# Substitutions in a minibinder against a LytTR family regulator

The target is a LytTR family transcriptional regulator from Paenibacillus.

Target sequence: MIFRNGCQNILTALPPFGVDCIVKYPVTLDPDNFEHIVMLDLQEIVKIEVNDRSVTFHTREEVYYPLVWTISTLEPHLQHHGFHRLDRNNLVNMNKVTHFDEERALVFFDREITKKSKFATISNREKMKVKKEMSRRTEQSPNEF

Starting minibinder sequence: NEMRETLDKLKELEKQESDEGLQEALDLIEKKAKTFSEIPDIVIDLIELGLKMVKKLKKKSKKKARKMGKKTVNVFMKILEDELEEEEANQ

Predicted complex (target, then binder):
């Protein structure tokens, strides 16, 4: 697959395995102030929430607003960057999930979970998929206790 | 460098602070955005949605169309600035 950005247009002949292509997306901290635009690395986003036609991009520490919420055409791009819909109103960056709480149907993004830790909800349909993925990661990295 | 030239022209047009300058900036973005392979497709799609929204808003509110147009120009200029800064850092 060939990308348009500066990720060296990796061709199928010899794609570098594990190479992170940094894709930045323009957002603001204040949706009413378009003069202060931040180019946010997509991989810093842990979750996207859609509430009452309002869209928020969440990093571990901050909440950002996309300048133009793009619809179905952007969702396929986000899937290629590890984002999955885990519940009706979210898209979760599975690359950033650090902990799965099956009893509460939640995923977390911090190494140490506190009352302030951000989380995302998981629908019953998606729970087994998340459980399988988290189990796979433990098996792939047995040396990281 | 075509990105630098485009950025400089957009800044010149922004200084005009006029509807004609704004329209010329939007036309330049529409012409040039897809020519820059450095810009990711997800970001190009955002810019194209902004351009489309400006056209829709012109039919309803000149004030809202101008606001969306300025936002779209500012976003594209920031995209170009970020790419140019990264190129300089890699030199």
């Amino acid at each position: 697959m060939i990308f348009r950005n500066g990720c060296q247009n990796i061709l199928t002949a010899l794609p570098p395995f594990g190479v992170d292509c940094i894709v930045k997306y323009p957002v603001t901290l204040d949706p009413d102030n378009f003069e202060h635009i931040v180019m946010l690395d997509l991989q810093e986003i842990v979750k996207i929430e859609v509430n009452d036609r309002s869209v928020t991009f969440h990093t571990r520490e901050e909440v950002y607003y996309p300048l133009v919420w793009t619809i179905s055409t952007l969702e396929p791009h986000l899937q290629h960057h590890g984002f999955h819909r885990l519940d009706r109103n979210n898209l979760v960056n599975m690359n950033k999930v650090t902990h799965f709480d099956e009893e509460r149907a939640l995923v977390f993004f911090d190494r140490e979970i506190t009352k302030k830790s951000k989380f995302a909800t998981i629908s019953n349909r998606e729970k087994m998929k998340v459980k399988k993925e988290m189990s796979r990661r433990t098996e792939q990295s047995p040396n990281e206790f | 460098n075509e990105m630098r030239e485009t950025l400089d022209k957009l800044k010149e047009l922004e200084k005009q602070e006029s509807d004609e300058g704004l329209q010329e900036a939007l036309d330049l973005i529409e012409k040039k955005a897809k020519t820059f392979s450095e810009i990711p497709d997800i970001v190009i799609d955002l810019i194209e949605l902004g351009l489309k929204m400006v056209k829709k808003l012109k039919k309803k509110s000149k004030k809202k169309a101008r606001k969306m147009g300025k936002k779209t120009v500012n976003v594209f200029m920031k995209i170009l600035e970020d790419e140019l800064e990264e190129e300089e850092a890699n030199q």

All structures and binding outcomes here are computed predictions, not measurements.

## Design 1

Q: True or false: glycine in place of the binder's Pro40 strengthens predicted binding.

A: False; predicted binding gets far weaker, and the starting design stays. Pro40 sits in a loop and rests against the target's Val23. Glycine makes no lasting contact, and the binder shifts, bringing its Met53 against target Trp69. Proline probably supplies both a nonpolar surface and a stiff backbone that flexible glycine lacks.

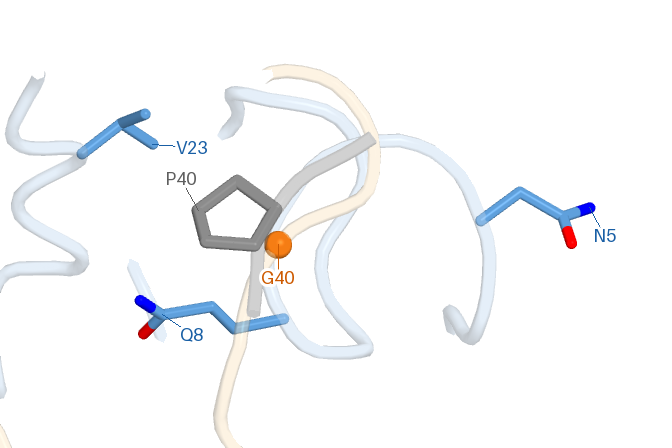
Glycine (orange) in place of binder Pro40 (gray), with target Asn5, Gln8 and Val23 (blue). Each close-up shows one of several predicted models, with close polar atoms joined by dashes; the description keeps to bonds found in a majority of the models.

## Design 2

Q: Would proline in place of the binder's Ser37 hurt its modelled grip on the target?

A: No, it is predicted to improve it, and Pro37 is carried forward. Serine in this loop only grazes target Arg4, and proline only grazes target Asn5. Elsewhere, binder Met68 gains contact with target Leu67. With so little direct contact at position 37, the benefit may come from proline restricting the loop's shape.

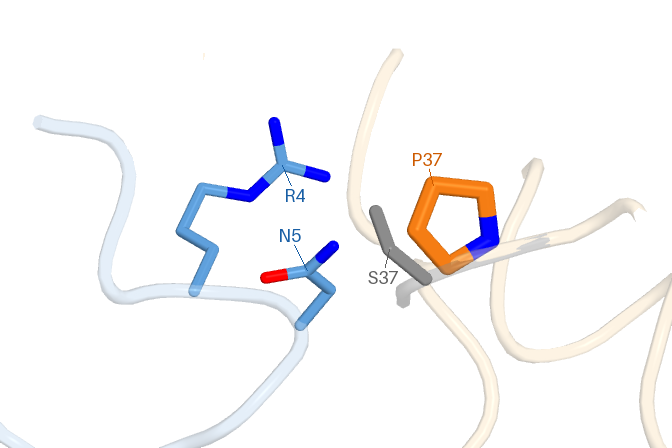
Proline in place of binder Ser37, with target Arg4 and Asn5.

## Design 3

Q: True or false: compared with the best design so far, glutamine in place of binder Met53 changes predicted binding very little.

A: True, and methionine stays. Met53, in helix 3, just brushes target Val68, while glutamine has no stable contact. There seems to be little to lose here.

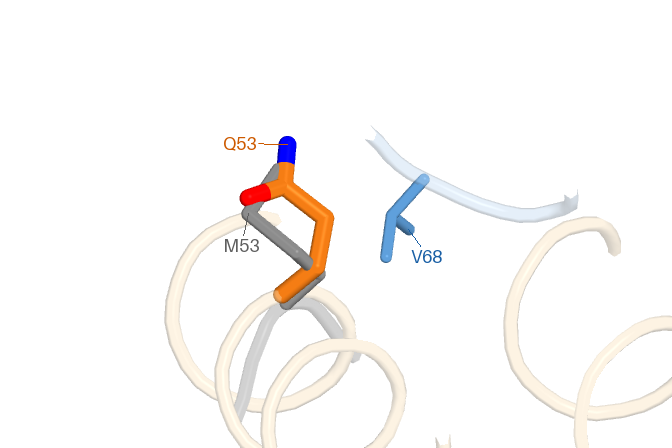
Glutamine in place of binder Met53, with target Val68.

## Design 4

Q: Does threonine in place of the binder's Leu46 make it a weaker predicted binder?

A: No, a stronger one is predicted, and Thr46 joins Pro37 in the best design so far. Leu46, in helix 3, lies against target Tyr25, Pro26, Leu67, Val68 and Trp69. Threonine keeps only Tyr25 and Leu67, but adds a hydrogen bond to Tyr25. The binder shifts, and its Thr72 replaces its Lys71 against target Leu67. A small side chain offering both a methyl and a hydroxyl may suit this spot, though the new bond and the new seating cannot be credited separately.

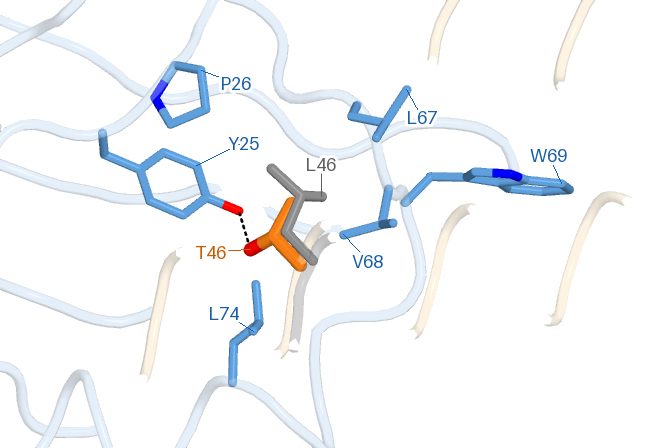
Threonine in place of binder Leu46, with target Tyr25, Pro26, Leu67, Val68 and Trp69.

## Design 5

Q: True or false: phenylalanine in place of binder Val75 strengthens computed binding.

A: False; computed binding is essentially unchanged, so valine remains. From helix 4, Val75 touches target Pro26, Phe34, Ile37 and Leu67. The larger ring loses Phe34 but reaches target Val27, Thr28 and Pro66. Target Arg4 also gains a hydrogen bond with binder Phe36's backbone and a salt bridge with binder Asp41. The site apparently has room for a ring, but broader contact brings no clear benefit.

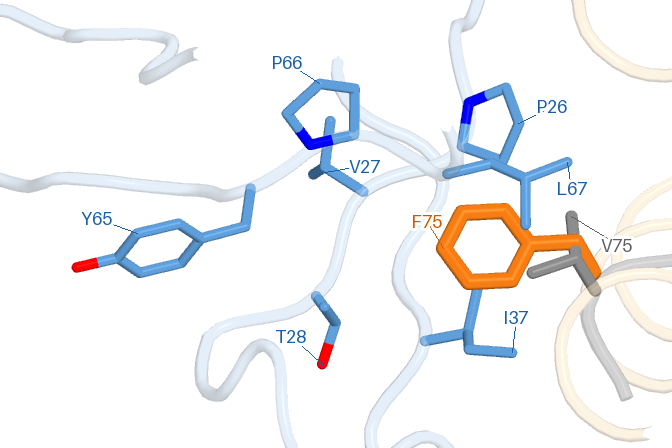
Phenylalanine in place of binder Val75, with target Pro26, Val27, Thr28, Ile37, Pro66 and Leu67.

## Design 6

Q: Would asparagine in place of the binder's Leu49 hurt its predicted grip?

A: No, binding is expected to hold steady, and leucine stays. Leu49, in helix 3, meets the target's nonpolar Val68 and Leu74. Asparagine instead hydrogen-bonds to target Thr73, which may offset the lost packing.

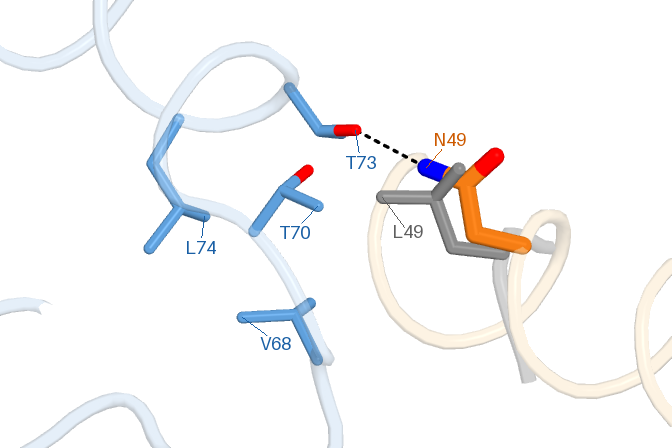
Asparagine in place of binder Leu49, with target Val68, Thr73 and Leu74.

## Design 7

Q: True or false: glutamine in place of binder Leu49 leaves modelled binding close to that of the best design so far.

A: True, and leucine again stays. Glutamine gives up target Val68 and Leu74 to lie against target Thr73, without asparagine's hydrogen bond. With both polar and nonpolar neighbours within reach, this position seems to accept either kind of side chain.

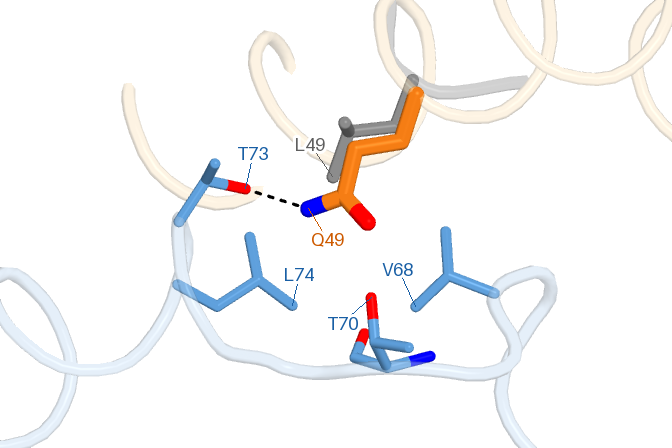
Glutamine in place of binder Leu49, with target Val68, Thr73 and Leu74.

## Design 8

Q: Does methionine in place of binder Asn74 weaken predicted binding?

A: No, predicted binding is about the same, and the substitution is not kept. Asn74, in helix 4, skims target Phe34 and Ile37. The longer methionine settles against target Phe34 and Glu35, but this contact may be too peripheral to matter.

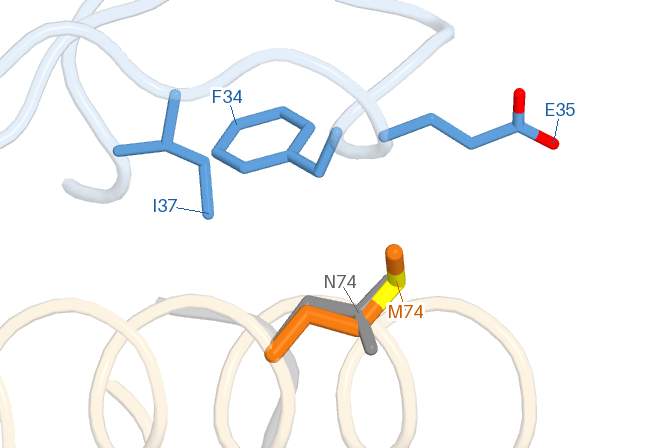
Methionine in place of binder Asn74, with target Phe34, Glu35 and Ile37.

## Design 9

Q: True or false: valine in place of binder Ile42 strengthens modelled binding.

A: False; modelled binding hardly moves, so isoleucine stays. Ile42, in helix 3, nestles among target Tyr25, Leu74, His77 and Leu78. Valine, a carbon shorter, loses the leucines. Meanwhile, binder Ile39 and Asp41 pick up target Arg4, and binder Pro40 meets target Asn5. Valine probably preserves enough nonpolar packing against Tyr25 and His77.

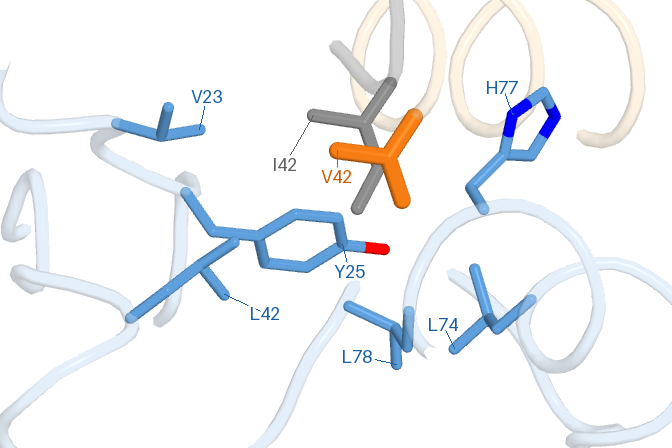
Valine in place of binder Ile42, with target Tyr25, Leu74, His77 and Leu78.

## Design 10

Q: Would glycine in place of the binder's Lys67 loosen its computed grip?

A: No, binding is predicted to hold steady, and lysine is retained. Lys67, in helix 4, forms a salt bridge with target Asp32, whereas glycine makes no lasting contact. Salt bridges exposed to water often contribute little, which may be the case here.

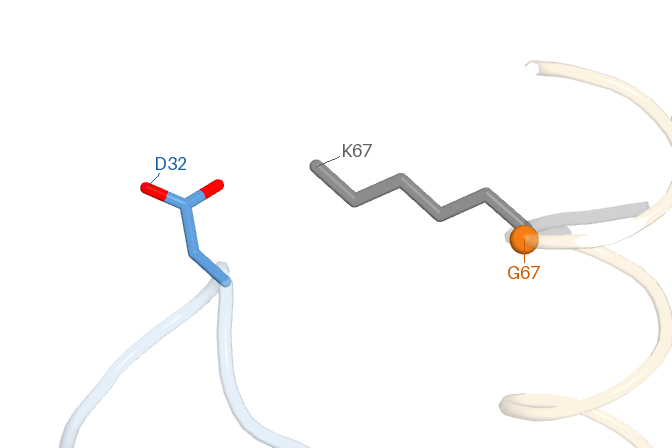
Glycine in place of binder Lys67, with target Asp32.

## Design 11

Q: True or false: compared with the best design so far, glutamate in place of binder Met53 changes predicted binding very little.

A: True, and methionine remains. Met53 now lightly touches target Trp69, and glutamate finds no steady partner. As with glutamine, the result suggests that this position lies at the fringe of the interface.

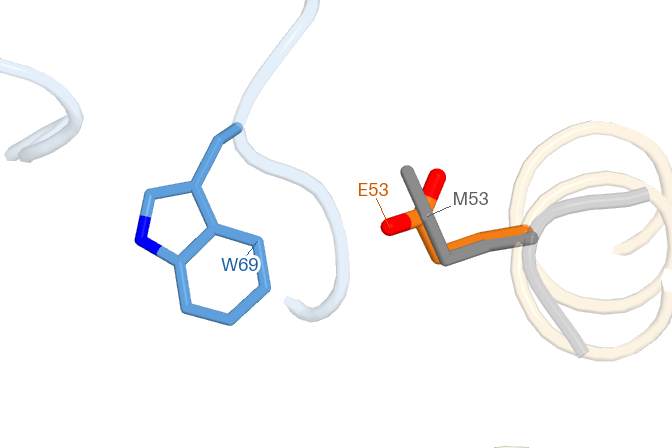
Glutamate in place of binder Met53, with target Trp69.

## Design 12

Q: Does glycine in place of binder Lys71 make modelled binding weaker?

A: No, modelled binding is essentially unchanged, and lysine stays. Lys71, in helix 4, hydrogen-bonds to target Pro31's backbone and lies along target Phe34. Glycine only grazes target Phe34 and Leu67. Binder Thr46 and Thr72 lose target Leu67, and binder Ile79 loses target Pro26. New contacts with target Arg4 and Asn5 may compensate.

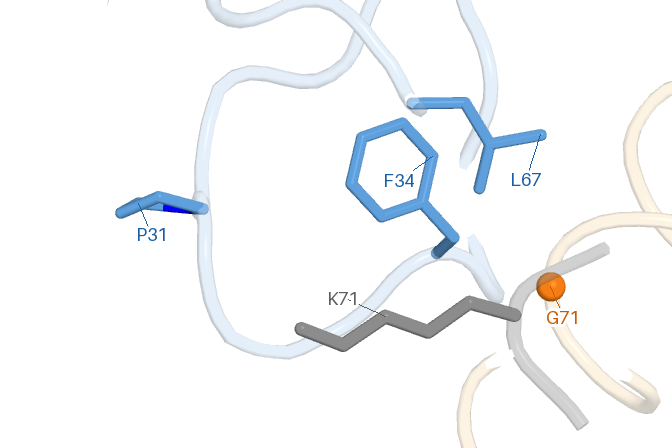
Glycine in place of binder Lys71, with target Pro31, Phe34 and Leu67.

## Design 13

Q: True or false: serine in place of binder Ile42 strengthens predicted binding.

A: False; predicted binding gets much weaker, and serine is dropped. It keeps target His77 but loses target Tyr25, Leu74 and Leu78. Binder Asp82 also loses its salt bridge with target Lys24, and gains at target Arg4 and Asn5 do not rescue the design. Since valine is tolerated, serine is probably too small and polar for this hydrophobic patch.

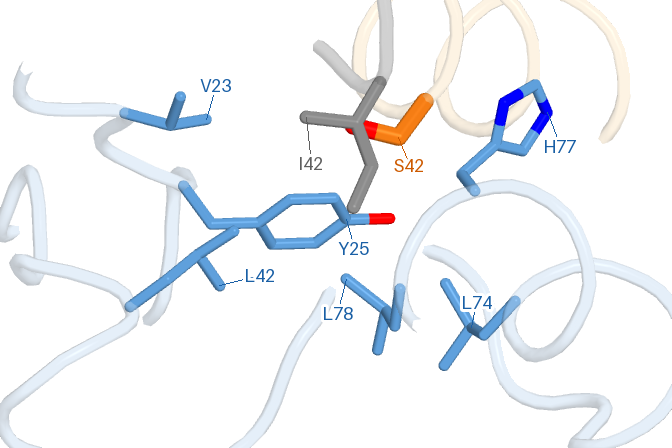
Serine in place of binder Ile42, with target Tyr25, Leu74, His77 and Leu78.

## Design 14

Q: Would tyrosine in place of the binder's Val43 hurt its modelled grip?

A: Yes, it is predicted to weaken binding greatly, so valine stays. Val43, in helix 3, presses against target Tyr25 and Pro26. With tyrosine, the binder adopts a different pose in which this residue has no stable target contact. A long ring tipped with a polar hydroxyl may be hard to accommodate at the original site.

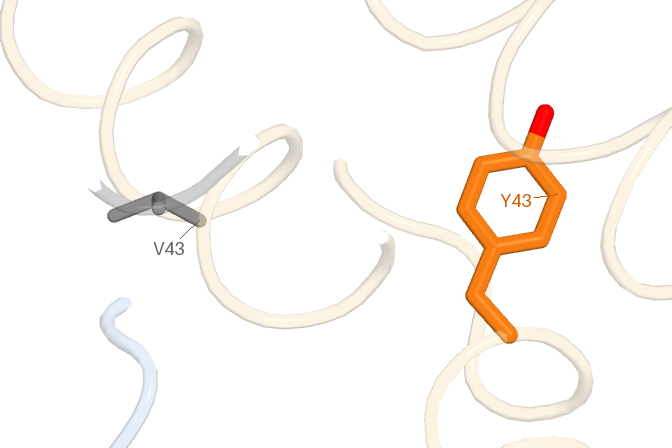
Tyrosine in place of binder Val43, with the old binder laid onto the new pose and no target residue close enough to draw.

## Design 15

Q: True or false: asparagine in place of binder Asp45 makes little difference to computed binding.

A: True, and the best design so far keeps aspartate. Asp45, in helix 3, touches and hydrogen-bonds to target His77. Neutral asparagine merely brushes target Leu74 and His77, so neither the charge nor the bond appears essential.

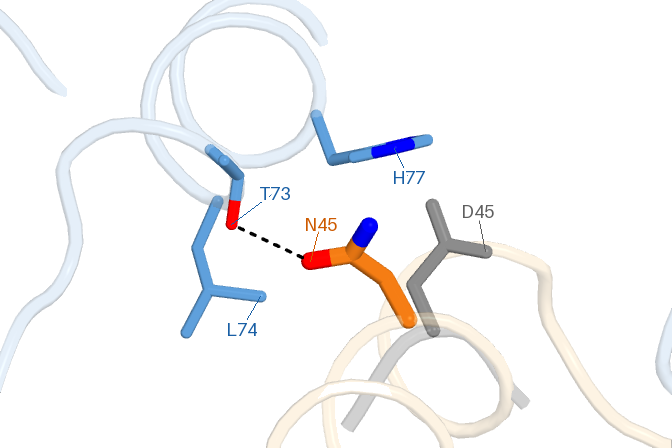
Asparagine in place of binder Asp45, with target Thr73, Leu74 and His77.

## Design 16

Q: Does phenylalanine in place of the binder's Val43 make it a weaker predicted binder?

A: No, predicted binding is about the same, and valine remains. Phenylalanine keeps target Tyr25 and Pro26 and adds target Met39, which binder Ile79 loses. The pose shifts, so that binder Pro40 leaves target Val23 and, along with binder Ile42, meets target Ile22. Since a ring can fit, tyrosine's problem is probably its hydroxyl.

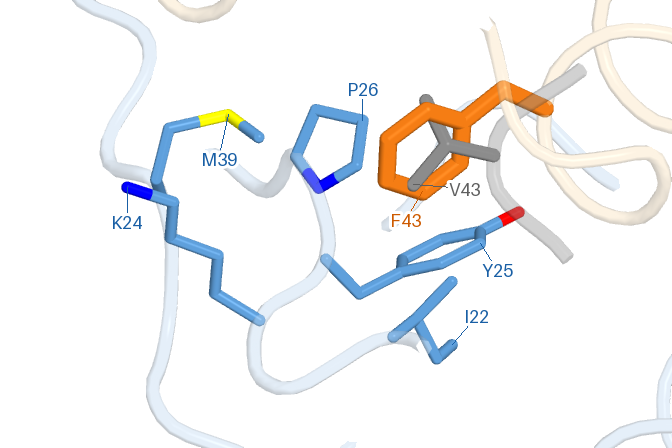
Phenylalanine in place of binder Val43, with target Ile22, Tyr25, Pro26 and Met39.

## Design 17

Q: True or false: glutamine in place of binder Val43 strengthens computed binding.

A: False; computed binding is far weaker, and glutamine is discarded. The variant cannot be placed reliably on the target, so its contacts offer no explanation. One inference is that a polar amide is costly to bury where valine meets target Tyr25 and Pro26.

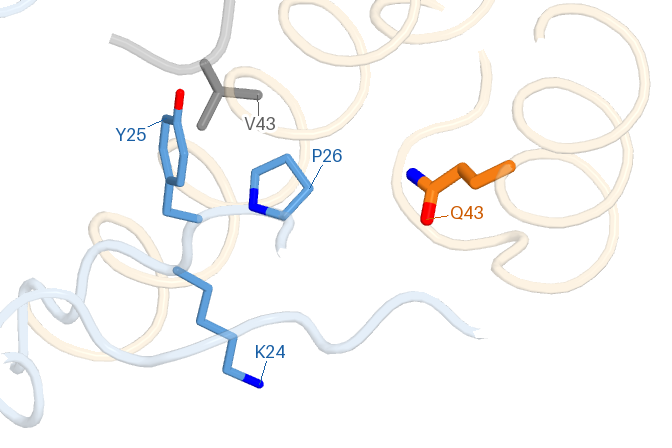
Glutamine in place of binder Val43, laid onto the earlier design's pose, with target Lys24, Tyr25 and Pro26.

## Design 18

Q: Would asparagine in place of the binder's Ile42 hurt its predicted grip?

A: Yes, predicted binding falls sharply, and isoleucine stays. Asparagine keeps target Tyr25 and hydrogen-bonds to target Lys24's backbone, but loses target Leu74, His77 and Leu78. The binder shifts, pulling its Pro40 off target Val23 and its Val43 off target Tyr25 and Pro26. A hydrogen bond apparently cannot replace nonpolar packing here.

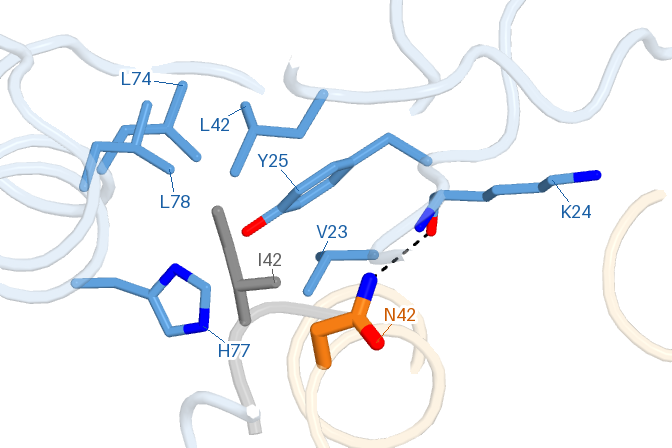
Asparagine in place of binder Ile42, with target Lys24, Tyr25, Leu74, His77 and Leu78.

## Design 19

Q: True or false: compared with the best design so far, isoleucine in place of binder Val43 changes predicted binding very little.

A: True, and valine is kept. Isoleucine holds the same target partners, Tyr25 and Pro26, although binder Ile79 loses target Met39. Both side chains are branched and nonpolar, which probably lets them do the same job.

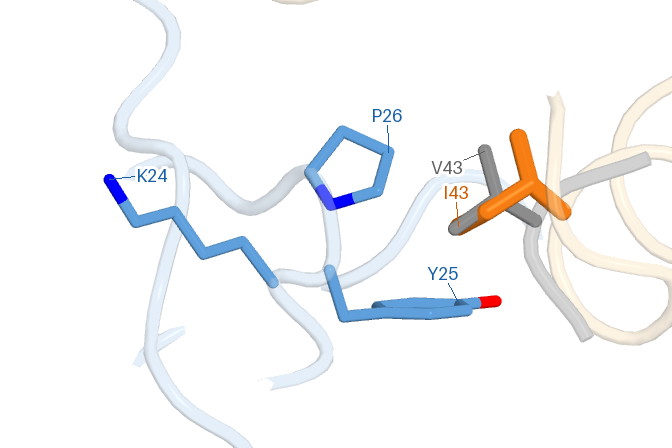
Isoleucine in place of binder Val43, with target Lys24, Tyr25 and Pro26.

## The best design overall

Design 4 is the best overall, carrying proline in place of Ser37 and threonine in place of Leu46. It is predicted to bind far better than the starting design, and its interface is modelled with confidence.

Final sequence: NEMRETLDKLKELEKQESDEGLQEALDLIEKKAKTFPEIPDIVIDTIELGLKMVKKLKKKSKKKARKMGKKTVNVFMKILEDELEEEEANQ

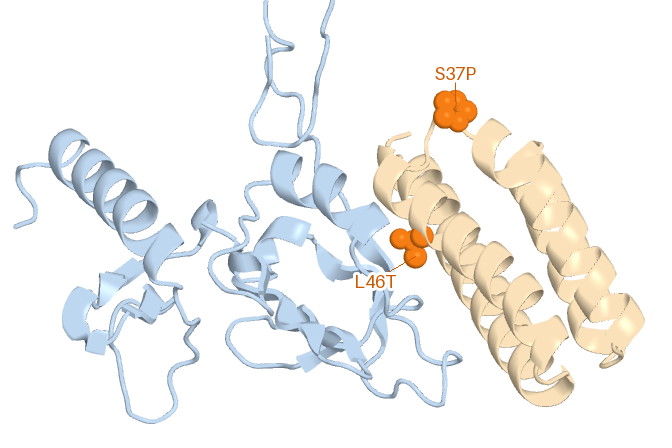
The final complex, with the target pale blue, the binder pale orange, and binder Pro37 and Thr46 as orange spheres.

## What this target wants from a binder

The predictions favor nonpolar side chains on helix 3 around target Tyr25. Binder position 42 suits isoleucine or valine, with isoleucine also reaching target Leu74 and Leu78. Position 43 suits valine, isoleucine or phenylalanine against target Tyr25 and Pro26. At position 46, however, threonine, hydrogen-bonded to Tyr25, is favored over leucine. In the preceding loop, proline is favored at positions 37 and 40.

Helix 4 supplies the rest of the modelled interface. Binder Val75 covers target Pro26, Phe34, Ile37 and Leu67, and phenylalanine serves about as well. Binder Lys78 and Ile79 meet target Met39, while binder Asp82 and Glu86 pair with target Lys24, although no substitution tests these residues. The substitutions tried at binder positions 45, 49, 53, 67, 71 and 74 make little predicted difference.

Above all, the predictions favor avoiding glycine at binder position 40, serine or asparagine at 42, and glutamine or tyrosine at 43.